# Side-chain changes in a minibinder against RNA polymerase subunit sigma-24

The starting design is a helical minibinder of 67 residues, modelled against the strands and adjoining loops of RNA polymerase subunit sigma-24 from Microbacteriaceae. The target sequence may represent a single domain of that protein.

Target: MHEFRDAAEHGDAERLASLLDPGVAVVVVAGDREHPAIRVVRGIHDALTLLMHGMAAKPGLVIDERSVNAQTGLILSRDDEPIAAMTVDFTGGLISMVWIRLRPEKLRHWNEV

Starting design: SREEKLQKALIALFPGVDAKTLKKALSDVVKALKENGSVDIDKIFGDLKPGPSVKARLKEAIDVVFN

The binder meets the target through helices 1 and 4. On helix 1, K5 lies against target A37 and I38, A9 against target I38, and L13 against target W99. On helix 4, R57 forms a hydrogen bond with target T87 and a salt bridge with target D89, while E60 hydrogen-bonds to target W99 and pairs with target R101. Binder R57 and A61 also rest on that tryptophan. Along the same helix, A56 touches target N69, V64 meets target V29 and P36, and V65 meets target I38.

All structures and outcomes here are computed predictions, plausible but untested by experiment. Each variant changes the parent, meaning the best binder design at that point.

## 1. A56N

Against the target, the A56N variant is predicted to perform on par with the parent. On helix 4, asparagine rests against target N69 as alanine does, and its amide finds no steady hydrogen bond to the target. The parent keeps A56.

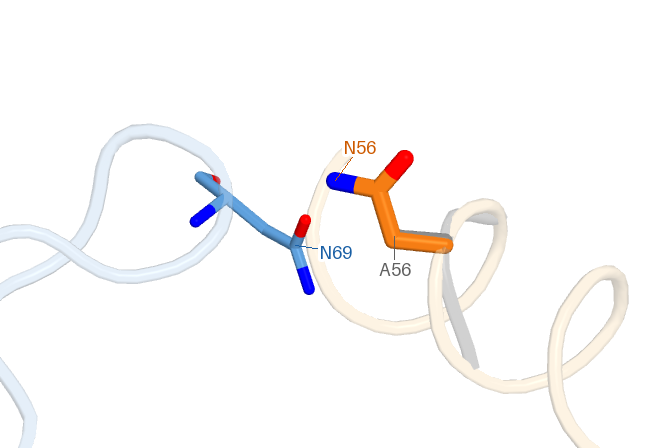
A56N beside target N69, with the old side chain in gray, the new one in orange and target residues in blue. Dashes in these pictures mark polar contacts in a single prediction; some don't hold up in repeat predictions, and the text doesn't count them.

## 2. A9M

In a word, the predicted effect of A9M is neutral. Alanine on helix 1 touches target I38, and the longer methionine also reaches target W99. Binder L6 and K8 gain contacts with target I38 and V40, respectively. The contacts do not explain why this extra packing brings no benefit, and the change is not kept.

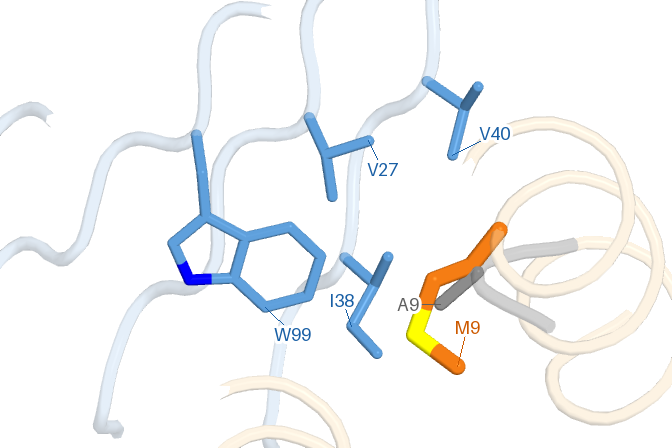
A9M among target V27, I38, V40 and W99.

## 3. R2Y

The R2Y variant is expected to bind the target much as the parent does. Arginine, early in helix 1, has no stable partner, whereas tyrosine lies on target P36 and hydrogen-bonds to its backbone. Binder K8 picks up target V40, but binder A9 loses target I38, so gains and losses may cancel. R2 stays.

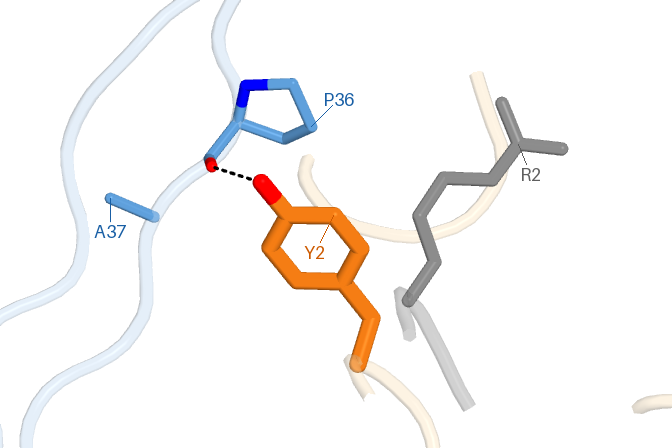
R2Y near target P36 and A37.

## 4. R57W

R57W is predicted to render the binder far less potent at binding than the parent. The helix 4 arginine bonds to target T87 and D89 and leans on target W99; with tryptophan, the binder cannot be placed reliably. A rigid, uncharged ring cannot replace the salt bridge and may also fit poorly. The change is discarded.

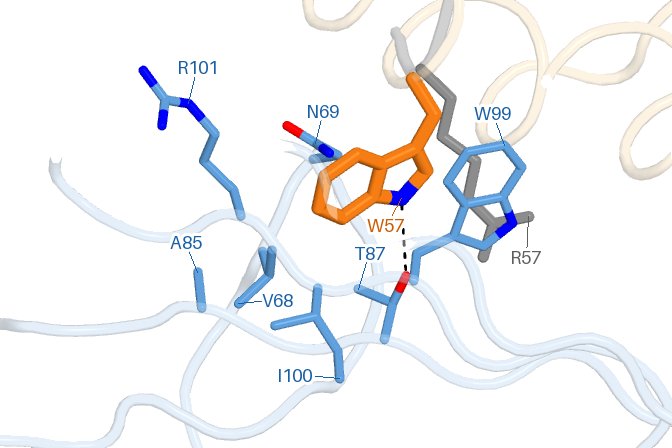
R57W with target residues including N69, T87, W99 and R101.

## 5. E60M

The binder is changed by E60M, with no net effect on predicted binding. Glutamate's hydrogen bond to target W99 and salt bridge to target R101 give way to methionine packing against both residues and target V29. A flexible, nonpolar chain apparently compensates for the lost polar bonds at this helix 4 site. The parent retains E60.

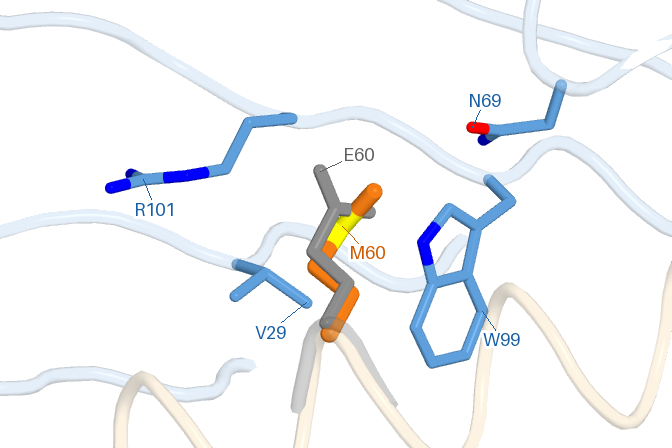
E60M among target V29, N69, W99 and R101.

## 6. R57D

In the model, the R57D variant performs far worse against the target than the parent. No dependable bound arrangement emerges. Aspartate would bring a negative charge toward target D89, where arginine supplies a complementary positive one, and it is probably too short to reproduce the contacts with target T87 and W99. R57 remains.

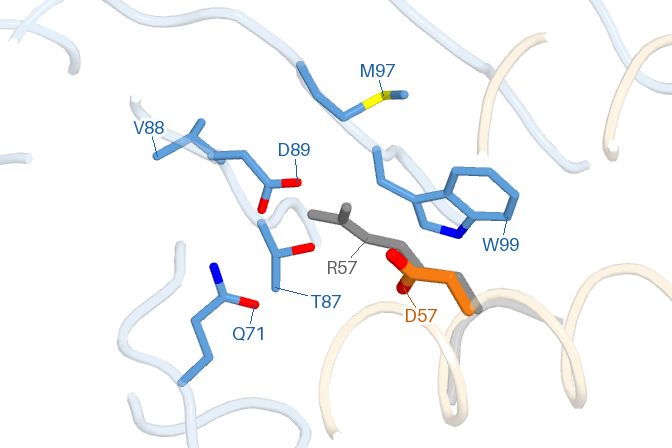
R57D laid onto the parent's pose, near target Q71, T87, D89, M97 and W99.

## 7. E60I

The prediction for E60I is, in short, far worse. Glutamate engages target W99 and R101, but the isoleucine variant has no convincing placement on the target. Since methionine is tolerated, loss of charge alone is an unlikely cause. Isoleucine branches next to the backbone, which may limit its reach and suit helix 4 poorly. It is not kept.

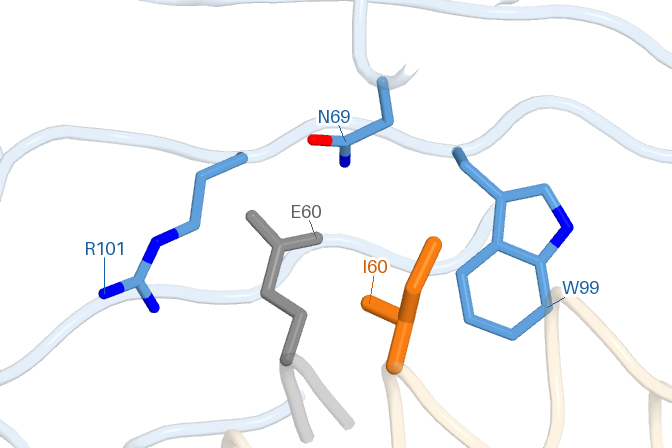
E60I beside target N69, W99 and R101.

## 8. A61Y

The A61Y variant is expected to bind far less avidly than the parent. Alanine's methyl group sits directly on target W99, and with tyrosine the binding mode becomes uncertain. Helix 4 probably approaches the tryptophan too closely here to admit an aromatic ring. A61 is retained.

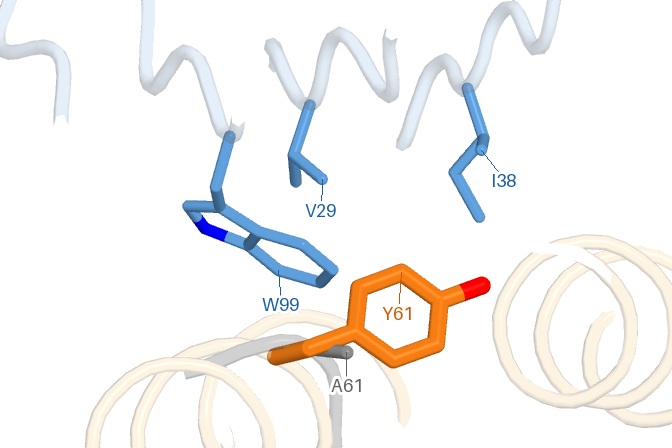
A61Y with target V29, I38 and W99.

## 9. K5E

K5E is predicted to make the binder more potent at binding than the parent. Lysine on helix 1 lies against target A37 and I38, whereas glutamate hydrogen-bonds to the backbone of target I38. A carboxylate is a good acceptor for a strand's exposed amide, which may explain the gain despite the loss of the salt bridge between binder E60 and target R101. The K5E variant becomes the parent.

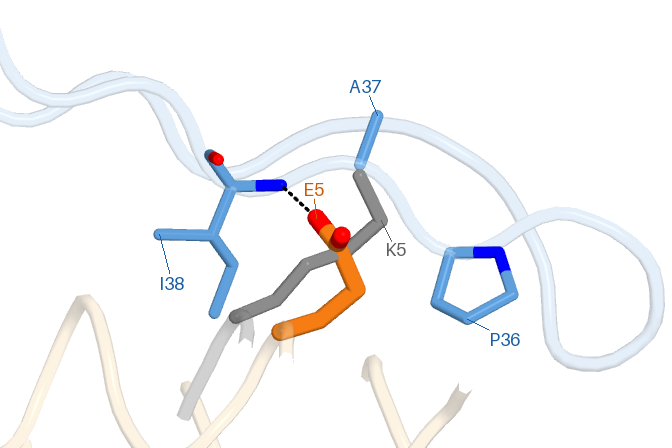
K5E alongside target P36, A37 and I38.

## 10. E60L

The new parent is changed by E60L, and what follows is impaired binding in the model. Leucine still touches target R101, but loses the hydrogen bond to target W99 without making methionine's contacts with target V29 and W99. Although methionine and isoleucine were tried before K5E, the series suggests that this site prefers a long, unbranched chain. E60 stays.

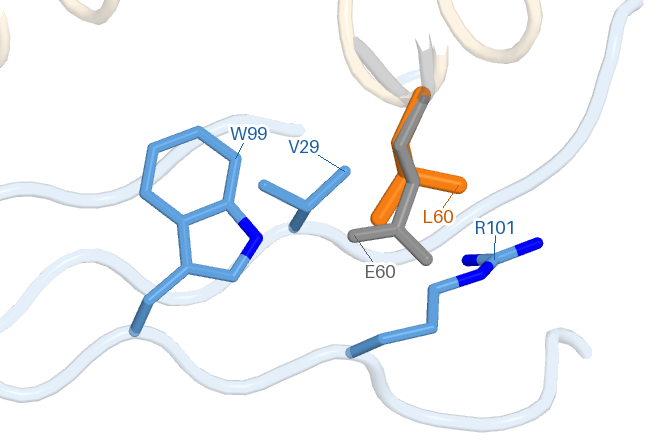
E60L near target V29, W99 and R101.

## 11. L13F

Against the target, the L13F variant is computed to perform far worse than the parent. Leucine on helix 1 touches target W99, and phenylalanine extends to target V27 and M97 as well. Binder S53 gains a hydrogen bond to target Q71, and binder R57 reaches target M97.

However, binder E5 loses its bond to the target I38 backbone, binder A61 leaves target W99, and binder E60 now rests on that tryptophan without a hydrogen bond. The larger ring seems to shift both helices at the expense of more valuable contacts. The parent keeps L13.

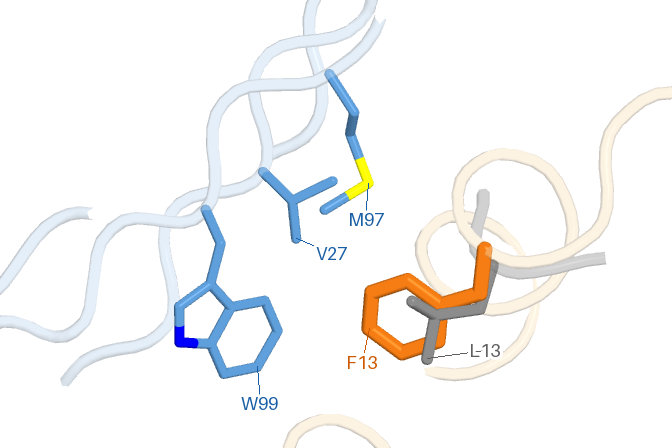
L13F among target V27, M97 and W99.

## 12. N67D

The predicted outcome of N67D is best summed up as neutral. The binder's C-terminal asparagine only grazes target R33, and aspartate makes no lasting contact despite its complementary charge. Elsewhere, binder E5 adds packing and a backbone hydrogen bond at target A37, and binder E60 regains its salt bridge to target R101. These bring no evident advantage, and N67 stays.

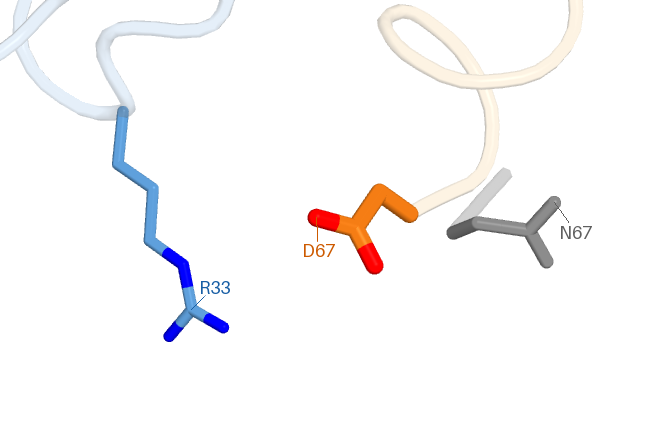
N67D near target R33.

## 13. V65M

The V65M variant should, by prediction, bind about as avidly as the parent. Valine near the end of helix 4 meets target I38, and methionine also covers target P36 and A37. This loop appears to leave room for a longer nonpolar chain without rewarding it. The change is not carried forward.

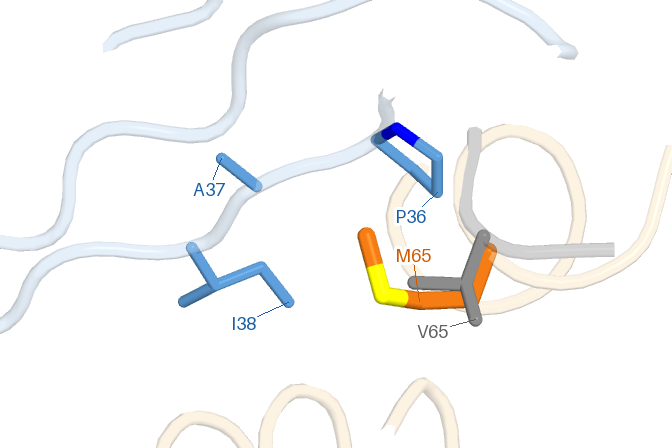
V65M beside target P36, A37 and I38.

## 14. R57V

R57V is expected to leave the binder far less potent at binding than the parent. The model finds no trustworthy complex, and valine cannot make arginine's polar bonds to target T87 and D89. With aromatic, acidic and small nonpolar replacements all faring badly, the site likely depends on arginine's combination of reach, charge and hydrogen bonding. R57 is retained.

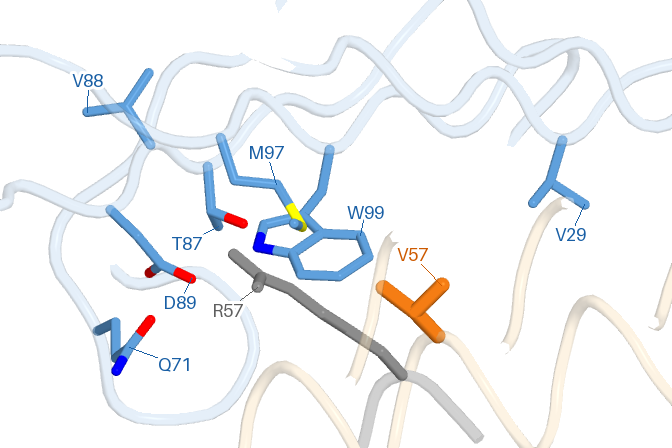
R57V with target residues including Q71, T87, D89, M97 and W99.

## 15. R2S

The change R2S has no net effect on computed binding. In this parent, arginine only brushes target R33 and P36, and serine does the same. Together with the tyrosine result, this suggests that binder position 2 contributes little. The parent is unchanged.

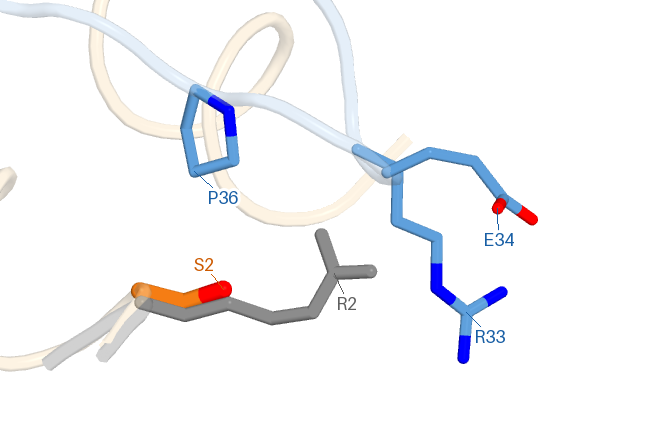
R2S near target R33, E34 and P36.

## 16. I11L

The I11L variant performs on par with the parent in the model. Either side chain at this helix 1 position makes only glancing contact with target R42, so moving the branch point probably alters little at the interface. I11 stays.

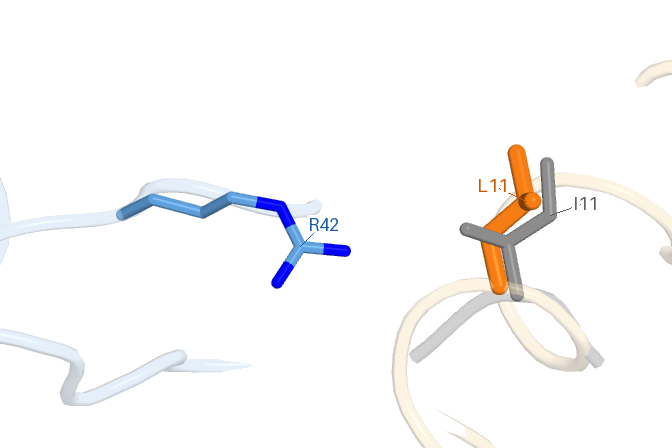
I11L beside target R42.

## 17. A12D

Put briefly, the prediction for A12D is far worse. Alanine on helix 1 lightly touches target V27, R42 and M97, and the aspartate variant has no reliable docked position. Although target R42 offers an opposite charge, confining a carboxylate beside the nonpolar valine and methionine may cost too much in crowding and lost hydration. Aspartate is also a poorer helix former. The change is discarded.

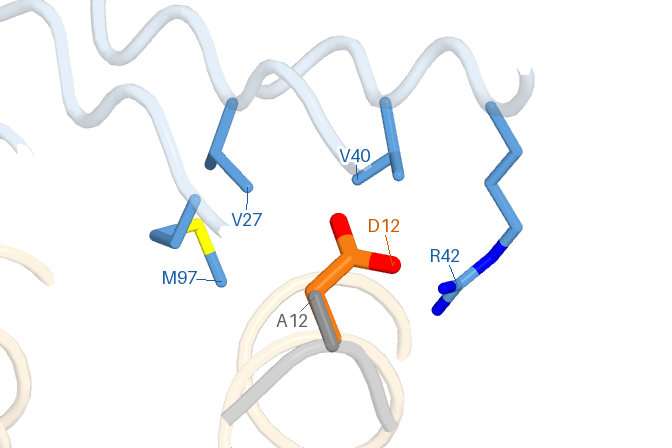
A12D laid onto the parent's pose, among target V27, V40, R42 and M97.

## 18. K8E

The K8E variant is expected to bind more avidly than the parent. In the parent, this helix 1 lysine lies on target I38 and hydrogen-bonds to its backbone; glutamate merely skims target V40 and R42. Binder E5 gains a hydrogen bond to the target A37 backbone, while binder R2 comes close to the like-charged target R33.

The direct contacts of E8 do not explain the gain. It may come from better seating of binder E5, or from replacing a positive charge with a negative one near target R42. K5E+K8E becomes the parent.

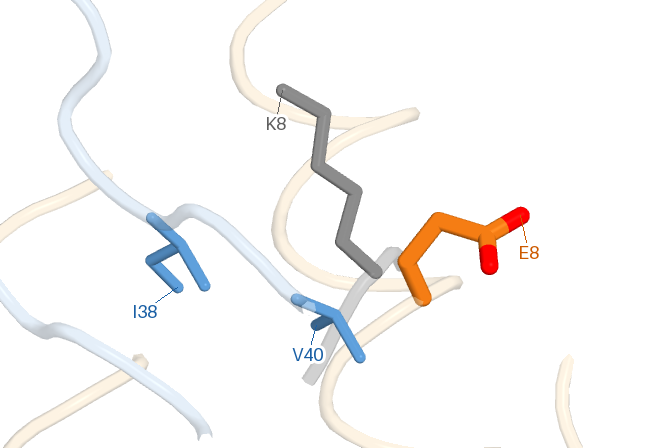
K8E with target I38 and V40.

## 19. I11L

Made on the K5E+K8E parent, I11L is predicted to leave the binder about equally potent at binding. Leucine, like isoleucine, is only just within reach of target R42, so the nearby binder E8 does not appear to make this position more selective. The change is not kept.

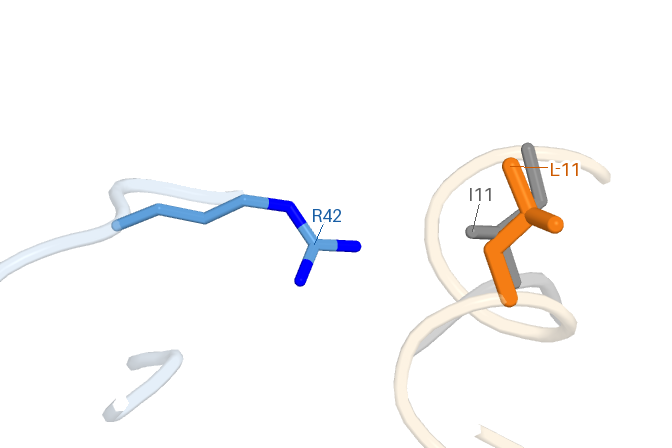
I11L next to target R42.

## The final design

The best design overall is K5E+K8E, which is predicted to bind far better than the starting design and has a confidently modelled interface.

Final sequence: SREEELQEALIALFPGVDAKTLKKALSDVVKALKENGSVDIDKIFGDLKPGPSVKARLKEAIDVVFN

Binder E5 lies against target P36 and I38 and hydrogen-bonds to the backbone of target A37 and I38. Binder L13, R57, E60 and A61 still surround target W99. Binder V64 now meets target V29, A30 and I38, and the backbone of binder N67 hydrogen-bonds to target R33.

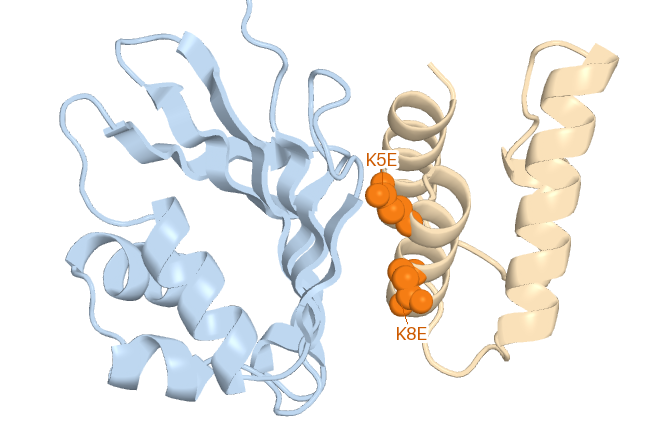
The whole final complex, with the target in pale blue, the binder in pale orange and the side chains changed by K5E+K8E as orange spheres.

## What this target wants from a binder

The predictions favor a close fit around target W99 and I38, flanked by specific polar bonds. On binder helix 4, they favor arginine at position 57 to engage target T87 and D89, and a small residue at 61 against the tryptophan. Binder position 60 does best with a long, unbranched chain that reaches target W99, either glutamate or methionine. Nonpolar residues at binder positions 64 and 65 cover target I38, although no alternative is tested at 64.

On binder helix 1, the predictions favor glutamate over lysine at position 5, where it bonds to the target backbone, and at position 8, where it is tested only alongside E5. They also favor keeping alanine at 12 and leucine at 13. Binder positions 2, 9, 11, 56, 65 and 67 accept the replacements tried without predicted benefit, even where contacts are added.

The changes to avoid, on these predictions, are loss of the binder's arginine at 57, branched chains at 60, aromatic bulk at 13 or 61, and aspartate at 12.